Biochemist: An arginine juts from a helix near the start of the target chain, with more arginines around it. The protein is a trans-aconitate 2-methyltransferase from Micromonosporaceae, and the design is a 63-residue minibinder.

The target sequence is: MNTSISTAINRRAWDRQARLALPDDRPMTPGRVEWTQYPGHGPGIELFGEVSGLTVAELGCGSGDNLAPLALRGAECVGVDVAPLQITRARTRWGHLPIRFQCADARIFLARTHPLDICFSIFGAVGLCPPGQLLPLISRHLRPGGRLLFSVPHPRWLGSRRTMMRLADGSRLPVARWTSGPQGWRAAVTASGLRCLEVEAIDSPTGEVCCLLVSAQRAGGGSSA

The starting binder is: NIIEEIKELMKKLESHPKGKELAEYLKEDLEEYMEDYKKGLLSKETAEEYIDPFYKYLEEIKK

Modelled complex:
């Protein structure tokens, strides 16, 4: 089956979240890149370095809020999400910027894309799609020296959220996640053929670990910095 | 139109042994997407992007 049950479960959950948010969506001004569950906390756009003229894809872009600041910095941006109503949100919020949004499974998108300079995922496809399928595709579709950046919830933060998502109206829907600690993600990234540069555990504002931030690179990047 | 394309997709998936299970998972979602389209929450372009992989899946299972 080209489309998995886990993809359908996740699509349904994120579309339901989108339906609750759509009435309030409007054209927006780019904000901060948010790598954690806590707005304003942790690193931001600086992790990307200089992006002007680079091709950048976000896998599981949702509302597009994390991609928009990169477009403002001159990156050639594409946002991909399997959930059609999240793409509707993104187009409503960012249709005034030169960002391409596409409703697609990340794995199908990667199989059809030109090589990327940067691929990233913020609580997106890298934790919501089988890593053994997704990470090798990312590796093959990054340019030599291209980078993968992603954040995922730390397993200790997840609790019941591991299998359920709570929506703003109080309802709960199942969600399929692939979770691991720092060593597991390092192993998965390395097994995909990427060099794992860093796996950082980030604490919440109150001190409890909340997410893992991972950076990786495809071999063949220039040695002259 | 996109509504007719969605209905046709469902018929084709339901009629094939390998497509029937997927059709069961998609039925509620596709019905909701048709309503979203009628309400203007879902564009024709986005809906086509969503259903295209399922049409390609039908091509694969016909073999």
């Amino acid at each position: 089956m080209n489309t998995s049950i886990s993809t359908a479960i996740n699509r349904r959950a994120w579309d339901r979240q989108a339906r609750l948010a759509l009435p309030d969506d409007r054209p927006m001004t780019p904000g901060r890149v948010e790598w954690t569950q806590y707005p304003g906390h942790g690193p931001g756009i600086e992790l990307f370095g200089e992006v002007s003229g680079l091709t950048v894809a976000e896998l599981g872009c949702g509302s597009g809020d994390n991609l928009a600041p990169l477009a403002l910095r001159g990156a050639e941006c594409v946002g991909v999400d399997v959930a059609p109503l999240q793409i509707t949100r993104a187009r409503t919020r960012w249709g005034h910027l030169p960002i391409r949004f596409q409703c697609a499974d990340a794995r199908i998108f990667l199989a059809r894309t030109h090589p990327l300079d940067i691929c990233f995922s913020i609580f997106g496809a890298v934790g919501l799609c089988p890593p053994g399928q997704l990470l090798p595709l990312i590796s093959r579709h990054l340019r030599p020296g291209g980078r993968l950046l992603f954040s995922v919830p730390h397993p200790r933060w997840l609790g019941s959220r591991r299998t359920m998502m709570r929506l703003a109206d109080g309802s709960r829907l199942p969600v399929a996640r692939w979770t691991s600690g720092p060593q597991g993600w390092r192993a998965a990234v390395t097994a995909s053929g990427l060099r794992c540069l860093e796996v950082e555990a980030i604490d919440s504002p109150t001190g409890e670990v909340c997410c893992l931030l991972v950076s990786a690179q495809r071999a063949g990047g220039g040695s002259s910095a | 139109n996109i509504i007719e394309e969605i209905k046709e997709l469902m018929k084709k998936l339901e009629s094939h042994p390998k497509g029937k299970e997927l059709a069961e998972y998609l039925k509620e979602d596709l019905e909701e997407y048709m309503e979203d389209y009628k309400k203007g929450l879902l564009s024709k372009e986005t809906a086509e992007e969503y259903i295209d992989p399922f049409y390609k899946y039908l091509e694969e299972i016909k073999k």

How much do we know about the pair?

Structural biologist: Every structure and outcome here is a computed prediction, plausible but unverified by measurement. For the starting binder, the model cannot say reliably where it sits on the target.

Biochemist: Take F54Y with E60A, both in the binder's third helix. Good idea or bad idea for binding?

Structural biologist: Neither, really. Predicted binding holds about steady. One substitution adds a hydroxyl to an aromatic ring and the other removes a negative charge, but the binder's placement stays uncertain, so there are no dependable contacts to compare. The starting sequence remains the working design.

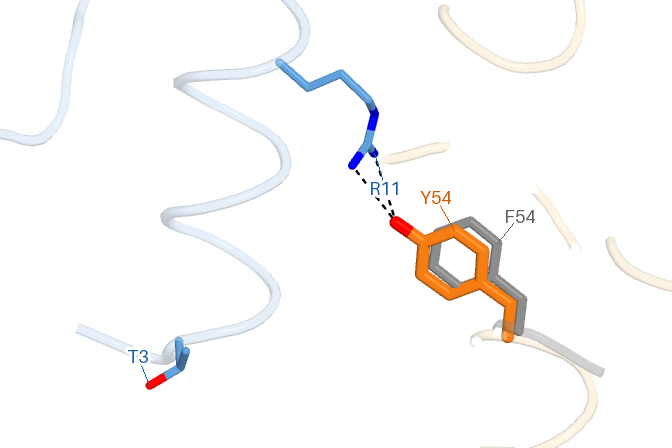
Binder substitution F54Y is shown with target T3 and R11, with the old side chain gray, the new one orange and target residues blue. Each close-up shows one of several predicted models, with close polar atoms joined by dashes; only those that persist from model to model count as bonds in the text.

Biochemist: Will the target be bound less tightly after E49Y, in the same helix?

Structural biologist: Yes, less tightly, according to the prediction. A carboxylate gives way to a bulky, neutral ring. Neither version docks convincingly, so contacts cannot explain the decline, and the substitution is dropped.

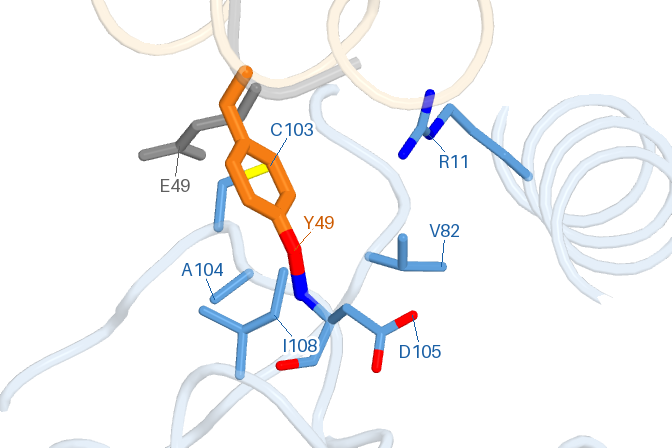
E49Y is shown with target residues including R11, C103 and I108, with the old binder laid onto the new pose.

Biochemist: So if I introduce T46Q, a turn earlier, does binding go down?

Structural biologist: Yes, it is predicted to drop. Glutamine is longer and more flexible than the small, branched threonine, but without a trustworthy arrangement for either design I can't say whether that is the cause. T46 stays.

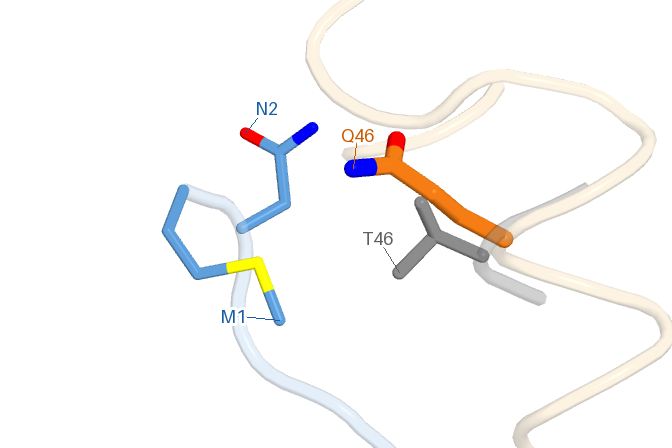
T46Q is shown with target M1 and N2, with the old binder laid onto the new pose.

Biochemist: Is the variant with D36L in helix 2 and K56F in helix 3 better, worse, or the same as the working design?

Structural biologist: Worse, in the model. Both substitutions trade a charged side chain for a hydrophobic one, and the binder still has no clear resting place. I can't divide the blame between them, and neither is kept.

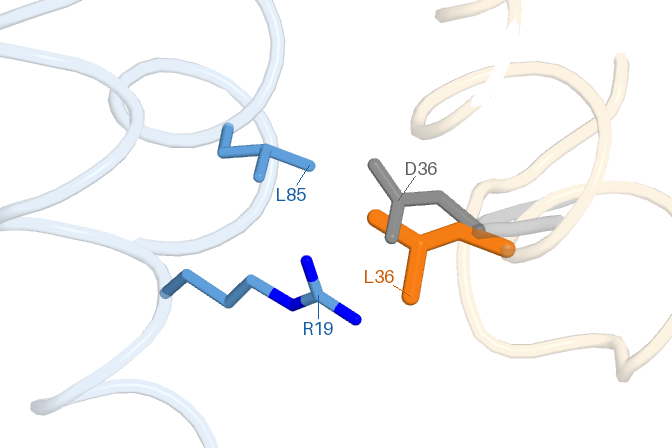
D36L is shown with target R19 and L85.

Biochemist: Is the effect of F54L on affinity positive, negative, or null?

Structural biologist: Positive, as computed, and the binder now takes up a definite position. Yet L54 makes no consistent contact with the target. Replacing the ring with a smaller aliphatic side chain may alter how helix 3 settles within the binder, though that is only an inference. F54L enters the working design.

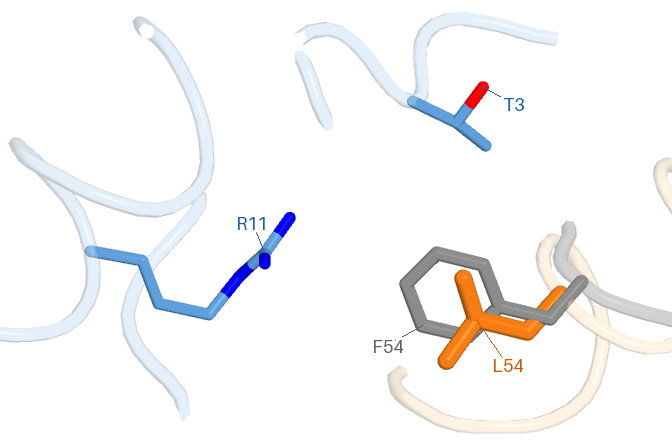
F54L is shown with target T3 and R11.

Biochemist: What about E32K in helix 2 together with T46V in helix 3, good idea or bad?

Structural biologist: Bad idea; predicted binding drops sharply. In the working design, binder E32 forms salt bridges with target R16 and R19. Binder T46 rests against target P84 and I87 and hydrogen-bonds to R91. The variant loses its definite position. Lysine would bring positive charge toward the arginines, while valine keeps threonine's shape but lacks its hydrogen-bonding hydroxyl. Either or both could be responsible, and both are discarded.

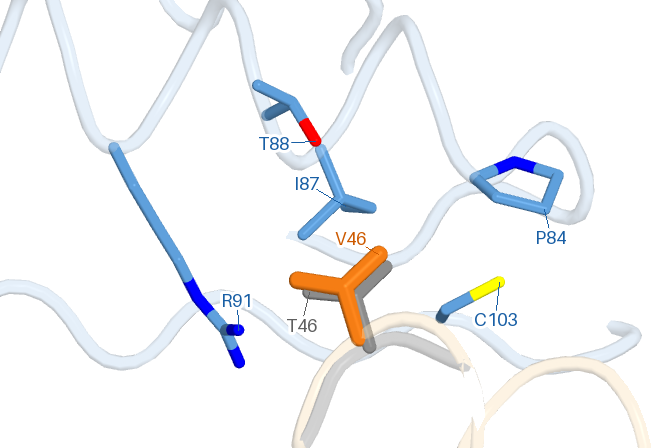
T46V is shown with target P84, I87, T88, R91 and C103.

Biochemist: Will the target be held less tightly after E45W and P53L, both in helix 3?

Structural biologist: Yes, the expected hold is weaker. Binder E45 makes a salt bridge with target R91, and binder P53 just grazes target M1. With the substitutions, the docking becomes uncertain. Tryptophan cannot replace the charge pairing, and removing a proline may reshape the helix, but the effects can't be separated. The working design is unchanged.

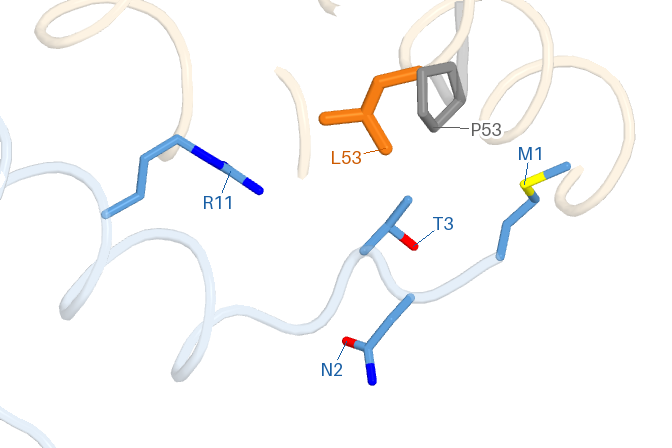
P53L is shown with target M1, N2, T3 and R11, with the variant laid onto the earlier design's pose.

Biochemist: If I introduce K56F by itself, does binding go down?

Structural biologist: Yes, it falls steeply in the prediction. Binder K56 lies close to target R112, so removing its positive charge might seem helpful. Instead, the phenylalanine variant can no longer be placed reliably. The contacts don't explain this, and K56 stays.

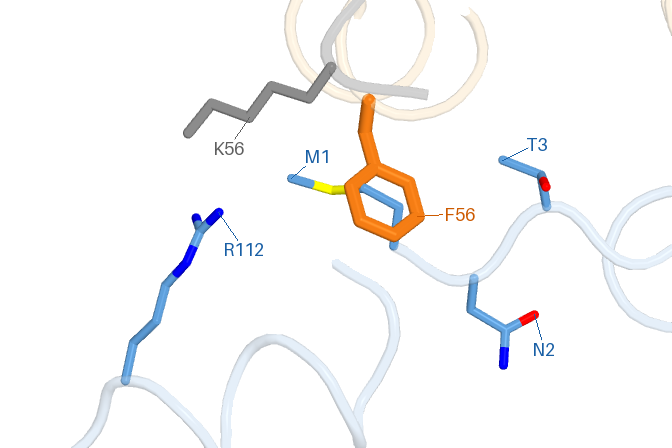
K56F is shown with target M1, N2, T3 and R112, with the variant laid onto the earlier design's pose.

Biochemist: Is L41I, in the loop between binder helices 2 and 3, better, worse, or the same for binding?

Structural biologist: Better, by prediction. Binder L41 has a backbone hydrogen bond with target T88, whereas I41 only brushes target L22, L85 and T88. Elsewhere, the binder's own L22 gains contact with target I5, while binder D36 and L42 lose their packing against target L85. Isoleucine branches closer to the backbone, so it may adjust the loop and shift how the whole binder sits. L41I is carried forward alongside F54L.

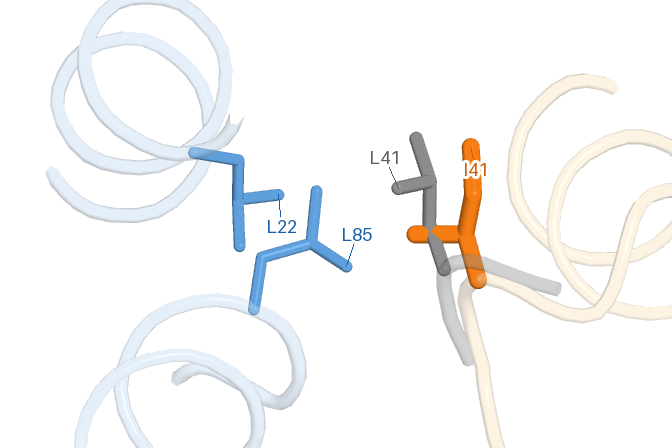
L41I is shown with target L22 and L85.

Biochemist: On that new background, is the effect of K56F on affinity positive, negative, or null?

Structural biologist: Negative, the model says. Here binder K56 has no persistent target contact, while F56 lies against target I108. Binder Y25 also gains a backbone hydrogen bond with target R12, and binder Y33 and L42 meet target R11 and P84, respectively. Those additions don't account for the decline. Perhaps lysine suits the binder's own helix surface better, which would fit the earlier K56F results too. The working design keeps it.

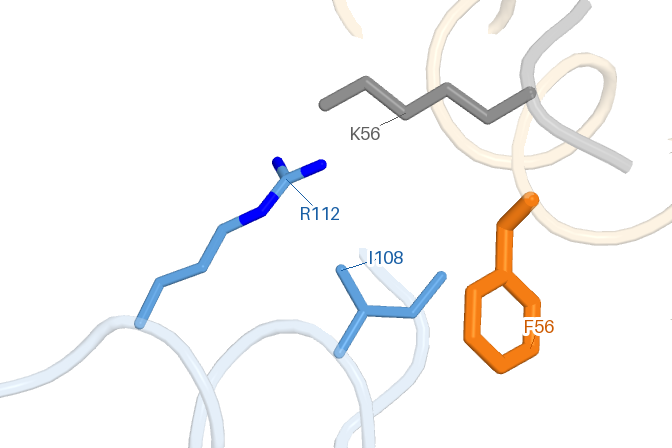
K56F is shown with target I108 and R112.

Biochemist: And E32G in helix 2, good idea or bad idea?

Structural biologist: Neither, really. Computed binding is about level. Glycine gives up the salt bridges to target R16 and R19, and binder E28 loses its bridge to target R12. Meanwhile binder Y25 gains the backbone hydrogen bond with R12, and binder P53 meets target N2, which may compensate. So losing the glutamate alone probably doesn't explain the result for E32K with T46V; the added positive charge and the valine both remain suspects. With no clear gain, E32 stays.

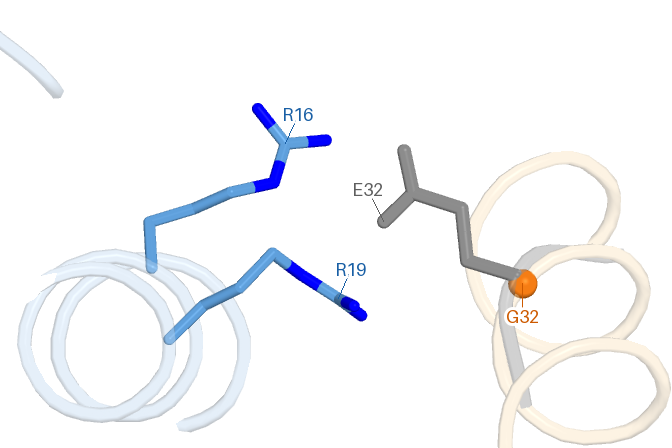
E32G is shown with target R16 and R19.

Biochemist: Will the target be bound less tightly after D29W in helix 2 and L42W in the loop?

Structural biologist: Yes, far less tightly, as modelled. Binder D29 sits against target R12 and forms a salt bridge with it, while binder L42 lightly touches target P84, L85 and T88. With the tryptophans, no convincing complex emerges. Lost charge pairing and excess bulk are both plausible causes, and neither substitution is kept.

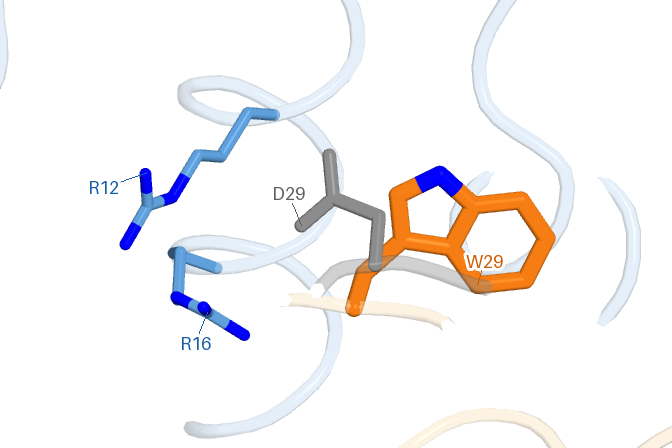
D29W is shown with target R12 and R16, with the variant laid onto the earlier design's pose.

Biochemist: So if I introduce Y50F in helix 3, does binding go down?

Structural biologist: No, it is predicted to go up. Either ring lies against target R11 and P84. Binder Y25 gains its backbone hydrogen bond with target R12 and binder E28 loses its salt bridge there, but the same exchange accompanies E32G without a net benefit. My inference is that this spot prefers a plain ring, since burying a hydroxyl without a partner is costly. Y50F joins the working design.

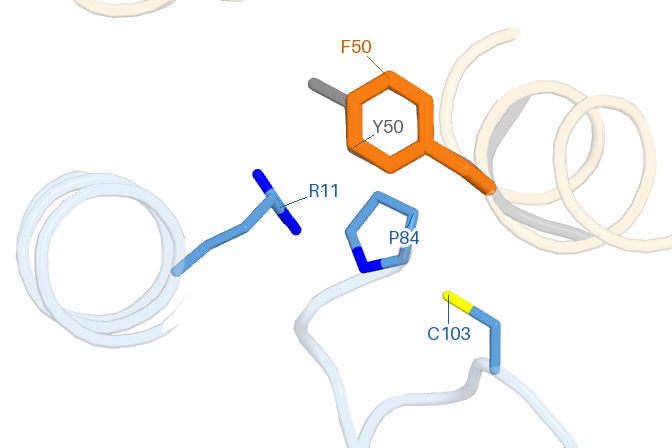
Y50F is shown with target R11, P84 and C103.

Biochemist: Is E49Q with L54F, both in helix 3, better, worse, or the same as the working design?

Structural biologist: Better, in the prediction. Binder Q49 loses glutamate's salt bridge with target R91, but still nestles against target C103 and hydrogen-bonds to its backbone. Binder F54 touches target T3, as L54 does by this stage. The loop also engages: binder I41 gains a backbone hydrogen bond with target T88, L42 settles against target P84, and S43 hydrogen-bonds to R91. Neither substitution can be credited alone, and both are kept. That restores the original phenylalanine, so the preference at position 54 may depend on the surrounding sequence.

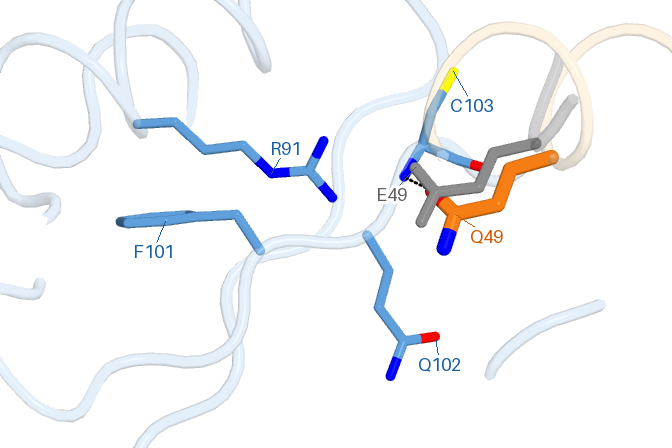
E49Q is shown with target R91, F101, Q102 and C103.

Biochemist: Is the effect of A23G in helix 2 with D52E in helix 3 positive, negative, or null?

Structural biologist: Positive for predicted affinity. Binder D52 only skims target R112, whereas E52, longer by a methylene, forms a salt bridge with it. Binder position 23 makes no lasting target contact as alanine or glycine, though nearby Y25 now presses against target A8 and R12. The longer reach is an appealing explanation, but the glycine may contribute too. Both are carried forward.

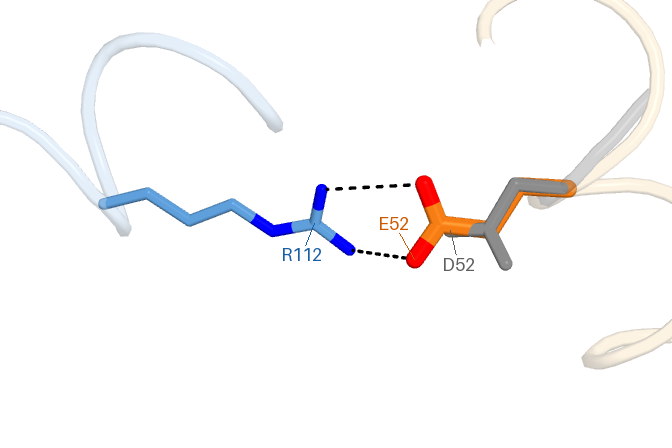
D52E is shown with target R112.

Biochemist: Which design comes out best overall?

Structural biologist: That one, which differs from the start by A23G, L41I, E49Q, Y50F and D52E. It is predicted to bind far better than the starting binder, and its interface is modelled with confidence.

Its sequence is: NIIEEIKELMKKLESHPKGKELGEYLKEDLEEYMEDYKKGILSKETAEQFIEPFYKYLEEIKK

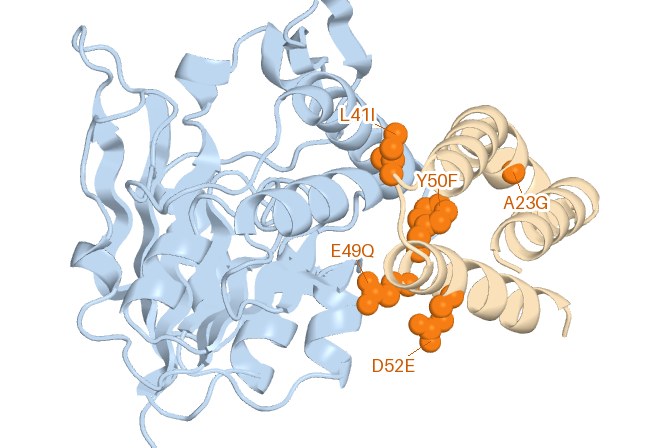
The whole final complex is shown with the target pale blue, the binder pale orange and the side chains that differ from the start as orange spheres.

Biochemist: Then what does this target want from a binder?

Structural biologist: The predictions favor acidic side chains facing its arginines. Binder D29 pairs with target R12, E32 with R16 and R19, D36 with R19, E45 with R91, and E52 with R112. Not every bridge is essential, since glycine is tolerated at binder position 32 and neutral glutamine serves at 49, against target C103.

Among those charges, they favor aromatic packing: binder Y25 along target I5, A8, I9 and R12, Y33 against D15 and P84, and phenylalanine over tyrosine at 50, against R11 and P84. They also favor isoleucine at 41 in the binder's loop, and the best design has small hydroxyl side chains at 43 and 46 hydrogen-bonding to target R91.

They disfavor phenylalanine at binder position 56, even when it adds contacts, and E49Y and T46Q on the starting sequence. The pairs E32K with T46V, E45W with P53L, and D29W with L42W also fare poorly, which suggests caution about replacing an arginine's acidic partner with anything bulky or positively charged.